The starting design is a helical minibinder of 65 residues that lays its first two helices against the bacterial tRNA threonylcarbamoyladenosine biosynthesis protein TsaE. Every structure and outcome here is computed, and none comes from measurement.

Starting design: STSELLEEALAAMRRFNEEGLNDTELRRRIFDLYFAAKQGGDEEEIRRGLREVEREIEAKIRARQ

Target: MSLTLHLPDSDATVALGRALASILSRMDAPPALLLQGELGSGKTTLVRGFVESLPGAEAAEVSSPSFNICNLYPTSPGVAHFDLYRLEGMPPDDALFDSLEDPDTITVVEWIQFLPREMWPDQALFLEWTPSDTGRSLVLHAMGGAARDVVDALRPE

Backbone model:
Amino acid sequence: MSLTLHLPDSDATVALGRALASILSRMDAPPALLLQGELGSGKTTLVRGFVESLPGAEAAEVSSPSFNICNLYPTSPGVAHFDLYRLEGMPPDDALFDSLEDPDTITVVEWIQFLPREMWPDQALFLEWTPSDTGRSLVLHAMGGAARDVVDALRPE
Amino acid sequence: STSELLEEALAAMRRFNEEGLNDTELRRRIFDLYFAAKQGGDEEEIRRGLREVEREIEAKIRARQ
Repeated sequence: MSLTLHLPDSDATVALGRALASILSRMDAPPALLLQGELGSGKTTLVRGFVESLPGAEAAEVSSPSFNICNLYPTSPGVAHFDLYRLEGMPPDDALFDSLEDPDTITVVEWIQFLPREMWPDQALFLEWTPSDTGRSLVLHAMGGAARDVVDALRPE
Repeated sequence: STSELLEEALAAMRRFNEEGLNDTELRRRIFDLYFAAKQGGDEEEIRRGLREVEREIEAKIRARQ
């Protein structure tokens, strides 16, 4: 199940992050957010819009995490933000695995393509930026029932 | 070889996922074996671990009857 969105500018990317925050914060078991795109595609901009729209955001400063280290944002629900850009054969930090098992934490992973598909969580919304002549094209792929519910909530009427 | 061990770990994880197993520790062991192989770890030790994982997956599948 997938949904294609056109994001003409960074304000649209922030707005999508805000919409995802509204949807996921109301769910009992929200899916992980898995992000794939080139440098400068808007992944961290989406994460900023997402985190800043959750309760508790005033104490959060969103940026790309260091290598194999996550940023923890003290929102409600909490957010664990990982960036796998420089994984290069190294295992991700154990914190990634721990956050995926924590029901009170939403896991967000940038550069998910550096983890083999078999190792991805089974409940995930996979966001894939694709090239576009007029901005950013983003495909949302639902993996599991929770992610399908998110996609359904995002669809226009 | 390293390539064979990587593929065995991926196949184990695929089977774990396809069977819908709910065992956090087993999933983590498969994950750790994959990265041990990717980092050039001891092949005999990794192969032993993969055989143990395979047996546990089979046992879990049979126990769900």

On binder helix 1, L10, M13, R14 and N17 gather around target E118. Helix 2 runs from target E101, F97 and D94 to a largely nonpolar patch, where binder F31, Y34 and F35 meet target M90, P91, P92, L115, P116 and M119. Each trial edits the best binder so far, called the incumbent.

Problem 1. Is L10F a neutral edit as far as predicted binding goes?

Solution. No, it is detrimental. Binder L10 rests against target P116 and E118 from helix 1, whereas the variant cannot be placed reliably. A rigid ring may fit that space less well than leucine.

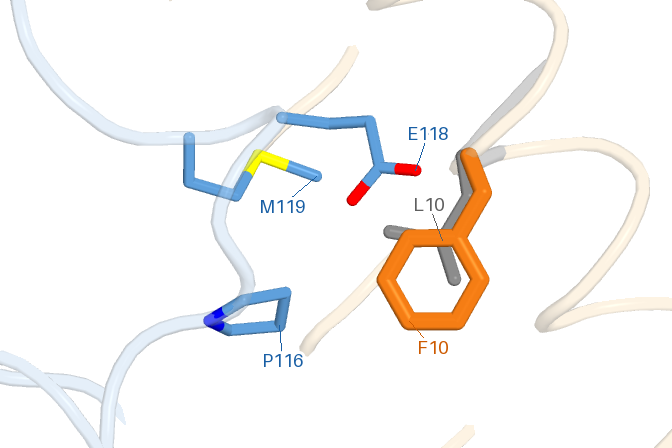
L10F overlaid on the earlier pose near target P116, E118 and M119, with the old side chain gray, the new one orange and the target's residues blue. Only one of the repeated predictions is pictured each time, with dashes for its possible hydrogen bonds; a bond that most other predictions lack is treated as absent in the text.

Problem 2. Which prediction fits R14T with F35Y: better, worse or tie?

Solution. Worse. Binder R14 forms a salt bridge with target E118, and binder F35 sits on target M90, P91, P92 and L115. Threonine removes a charge and tyrosine brings a hydroxyl to a nonpolar patch. Either could hurt, and the variant has no trustworthy pose to inspect.

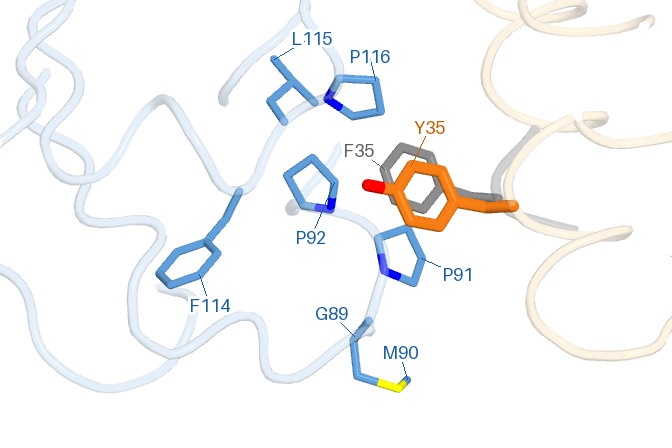
F35Y beside target M90, P91, P92 and L115.

Problem 3. What does M13R do to the computed affinity?

Solution. Affinity is predicted to fall. Binder M13 lies against target E118 and M119, and with arginine the docking becomes uncertain. A positive charge looks attractive beside glutamate, but nonpolar packing may matter more here.

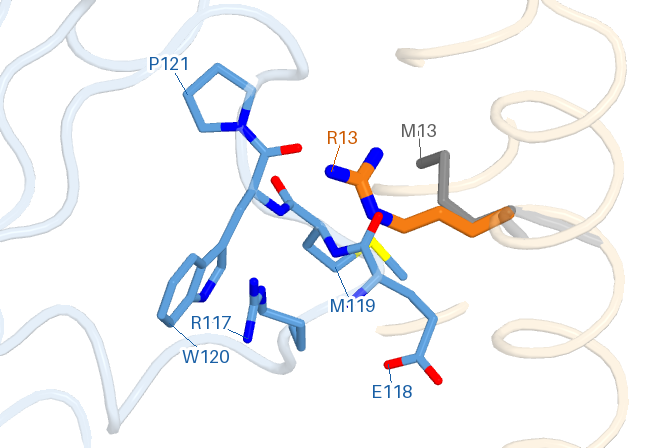
M13R overlaid on the earlier pose, with target R117, E118 and M119.

Problem 4. Does N17Y leave modelled binding unchanged?

Solution. No, it does harm. Binder N17 hydrogen bonds to the backbone of target E118. The variant finds no dependable placement, perhaps because tyrosine is too long to replace a small amide so close to the target's main chain.

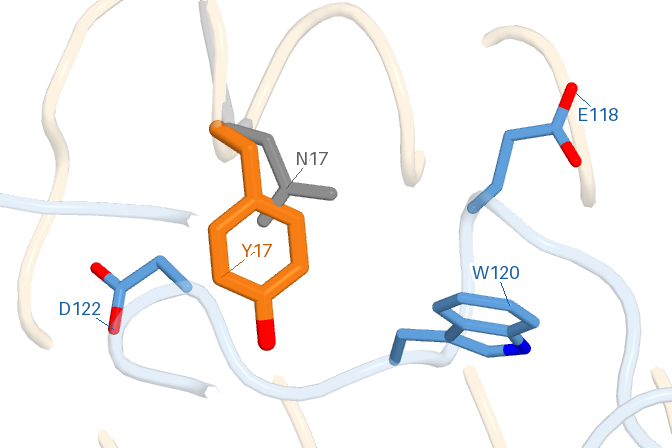
N17Y overlaid on the earlier pose, with target E118, W120 and D122.

Problem 5. Is R27I with Y34E predicted to be better, worse or a tie?

Solution. Worse. On helix 2, R27 hydrogen bonds to the backbone of target M119 and W120, while Y34 covers target P116 and M119. Isoleucine's side chain cannot donate those bonds, and glutamate puts charge where a ring lay. The variant's pose is unresolved, and neither edit can be singled out.

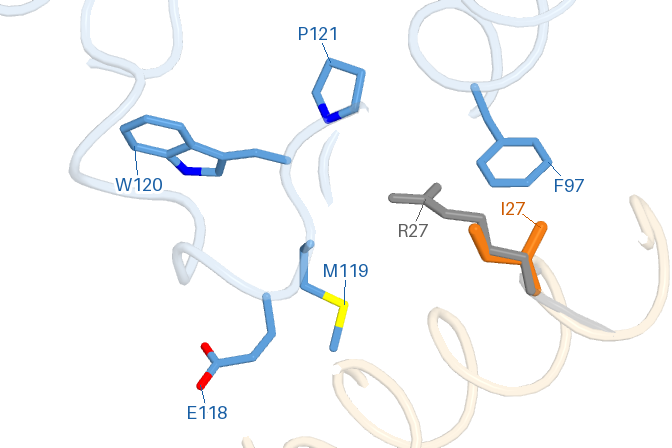
R27I overlaid on the earlier pose, with target F97, M119 and W120.

Problem 6. How do Y34E and K38R together affect affinity?

Solution. Predicted affinity decreases. Binder K38 leans on target G89, and arginine keeps its charge, yet no clear binding mode emerges. Y34E is common to this trial and the previous one, which suggests that target P116 and M119 prefer a ring, though the edit is not tested alone.

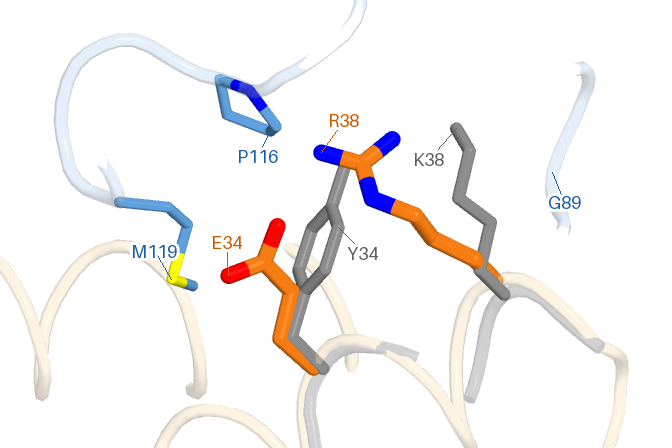
K38R and Y34E overlaid on the earlier pose, with target G89, P116 and M119.

Problem 7. Is R27K neutral for predicted binding?

Solution. No, it is beneficial, and R27K enters the incumbent. Arginine's hydrogen bonds to the backbone of target M119 and W120 give way to lysine packing against target F97. Those bonds are evidently dispensable, and lysine's flexible carbon chain may suit the aromatic surface while preserving the charge.

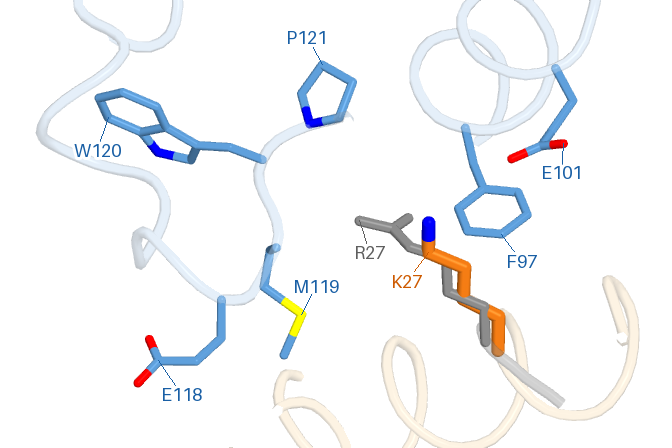
R27K with target F97, E101, M119 and W120.

Problem 8. Better, worse or tie: what is the prediction for K27L with Q39I?

Solution. Much worse. Binder K27 lies against target F97, and Q39, further along helix 2, grazes target G89, M90 and P91. With both made hydrophobic, the binder has no convincing pose. Nonpolar neighbours apparently do not guarantee that greasier side chains help, though either edit could be responsible.

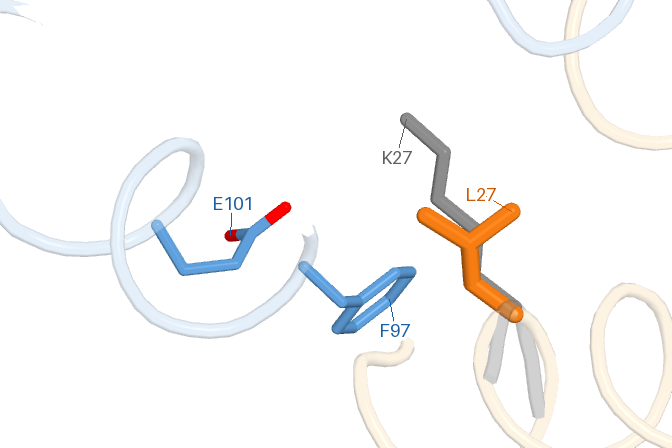
K27L overlaid on the earlier pose, with target F97 and E101.

Problem 9. What is the effect of T24S with F31V on affinity?

Solution. Computed affinity increases, and both edits are kept. Binder T24 only brushes target E101, whereas S24 hydrogen bonds to it. Binder V31 keeps the ring's contacts with target F97 and M119 but gives up P92 and L115, and binder F35 now reaches M119. The gain may come from the new bond, from extra room for F35, or from both.

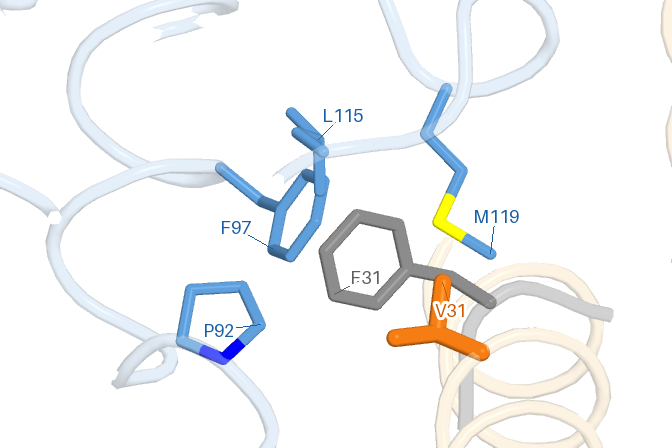
F31V among target P92, F97, L115 and M119.

Problem 10. Is modelled binding indifferent to F35V?

Solution. No, the edit is strongly detrimental. Binder F35 spans the target loop from G89 to P92, plus L115 and M119. Valine meets target F97 instead as the pose shifts, and binder K38 leaves G89. New contacts, including a salt bridge from binder K27 to target D122, do not compensate. The large ring probably holds the helix in register.

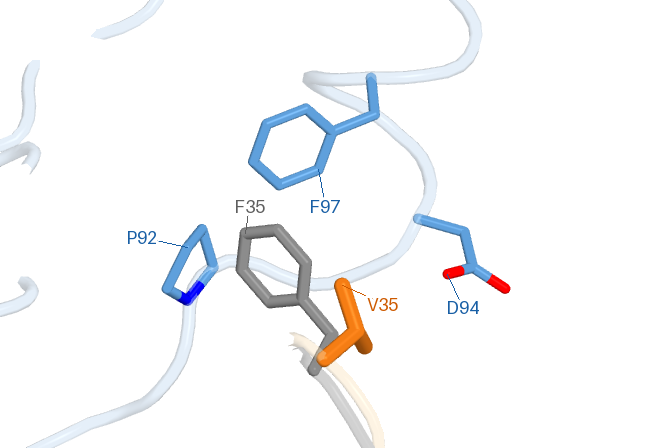
F35V with the old binder overlaid on the new pose, near target P92, D94 and F97.

Problem 11. Does T2R with D32R compute as better, worse or a tie?

Solution. Better, and both edits join the incumbent. Binder position 2 has no stable target contact before or after. On helix 2, D32 skims target P91, while R32 skims target D94. Added positive charge may complement this acidic site, but such faint contacts do not explain the gain.

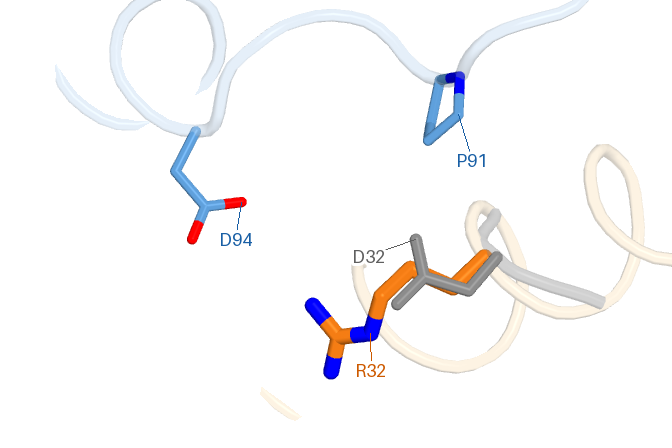
D32R near target P91 and D94.

Problem 12. How does affinity respond to S3E with K60A?

Solution. It is predicted to drop sharply. Neither S3 on helix 1 nor K60 on helix 3 holds a target contact, yet the variant cannot be docked with confidence. The contacts offer no explanation. Both edits make the binder more negative, which might disfavor an acidic surface.

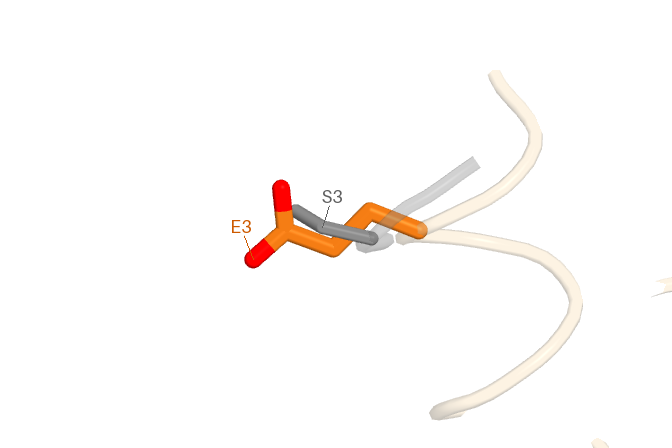
S3E, with no target residue near enough to draw.

Problem 13. Is V31Y with Q39S neutral as far as computed binding goes?

Solution. No, it is very detrimental. Binder Y31 adds target P92 and L115 to valine's contacts, and binder R32 gains a salt bridge with target D94. However, binder F35 loses target G89, M90 and M119, and S39 only grazes G89, where glutamine packed. A ring at 31 may compete with F35, consistent with trial 9, although Q39S could contribute.

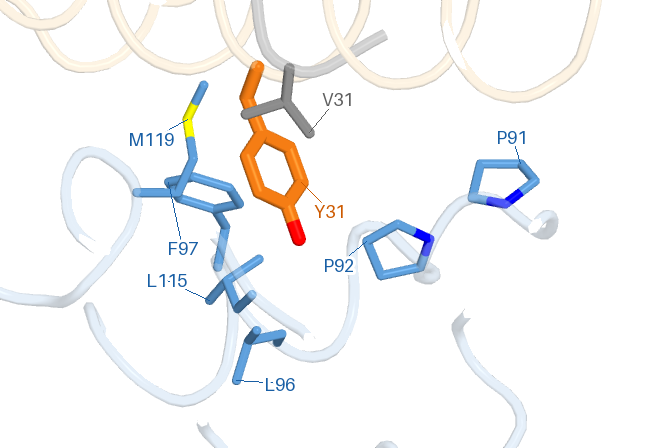
V31Y among target P92, F97, L115 and M119.

Problem 14. Which tag does the prediction give A12I with M13L: better, worse or tie?

Solution. Worse. Binder position 12 stays without a steady partner, and L13 touches target E118 and M119 just as methionine does. Over on helix 2, however, F35 loses target L87 and L115. The branched side chains may subtly alter how the helices sit.

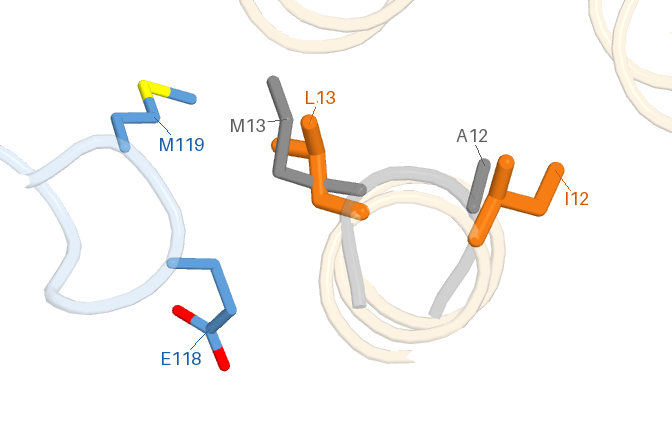
M13L and A12I with target E118 and M119.

Problem 15. What do A11S and K38L do to affinity?

Solution. There is no discernible predicted effect, so the incumbent stays. Position 11 on helix 1 makes no lasting target contact, and binder L38 rests on target G89 as lysine does. That contact seems to need only a carbon chain.

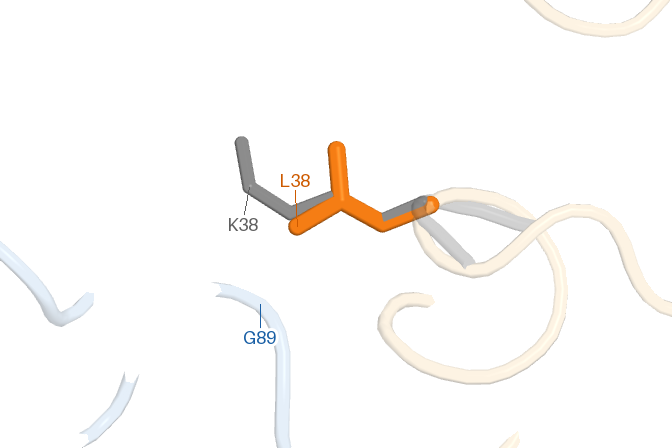
K38L beside target G89.

Problem 16. Is F35A a neutral edit for predicted binding?

Solution. No, it is severely detrimental. Binder F35 contacts target L87, G89 through P92, L115 and M119. A methyl group cannot span that patch, and the variant has no settled pose. As with valine, losing the broad nonpolar ring is the likely cause.

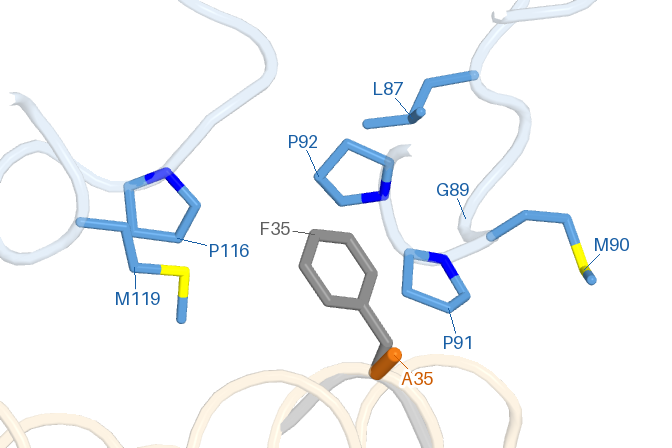
F35A overlaid on the earlier pose, with target L87, G89, M90, P91, P92 and M119.

Problem 17. Is A11S with I61V modelled as better, worse or a tie?

Solution. A tie, and neither edit is kept. Binder positions 11 and 61, on helices 1 and 3, have no steady contact with the target in either form, so these modest edits plausibly leave the interface alone.

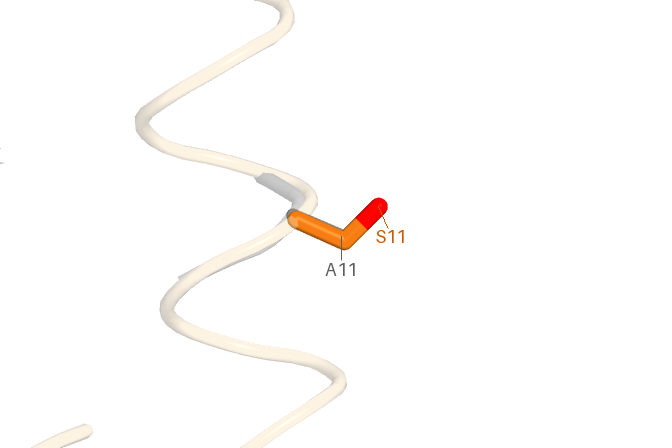
A11S, with no target residue near enough to draw.

The best design overall is the incumbent from trial 11, carrying T2R, T24S, R27K, F31V and D32R. It has a confidently modelled interface and is predicted to bind far better than the start.

Final design: SRSELLEEALAAMRRFNEEGLNDSELKRRIVRLYFAAKQGGDEEEIRRGLREVEREIEAKIRARQ

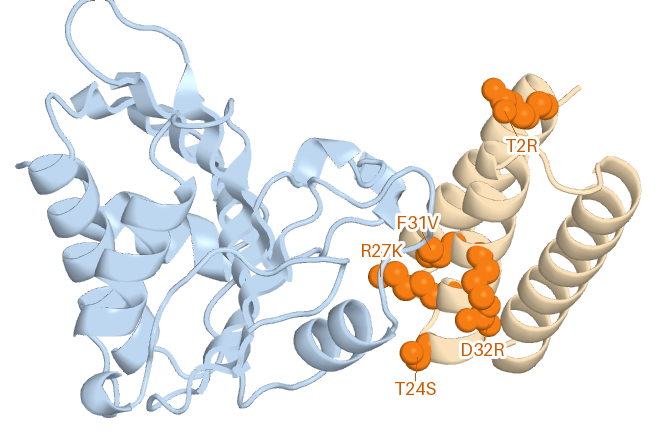
The final complex, with the target pale blue, the binder pale orange and side chains that differ from the start as orange spheres.

The predictions favor, above all, phenylalanine at binder position 35, spread between the target's L87 to P92 loop and its L115 and M119. Around it they favor a compact V31 and an aromatic Y34, with S24 hydrogen bonding to target E101, though these preferences come from paired edits. Lysine is preferred to arginine at 27. Binder R28, never edited, lies on target F97 and forms salt bridges with D98 and E101. On helix 1, nonpolar L10 and M13, positive R14 and the small amide of N17 surround target E118.

Binder positions 11, 38 and 61 tolerate the swaps in the tied trials. The predictions argue against shrinking F35 and against placing a ring at 10 or 17 or arginine at 13. More tentatively, they disfavor crowding F35 from position 31 and making the binder more negative against this acidic site.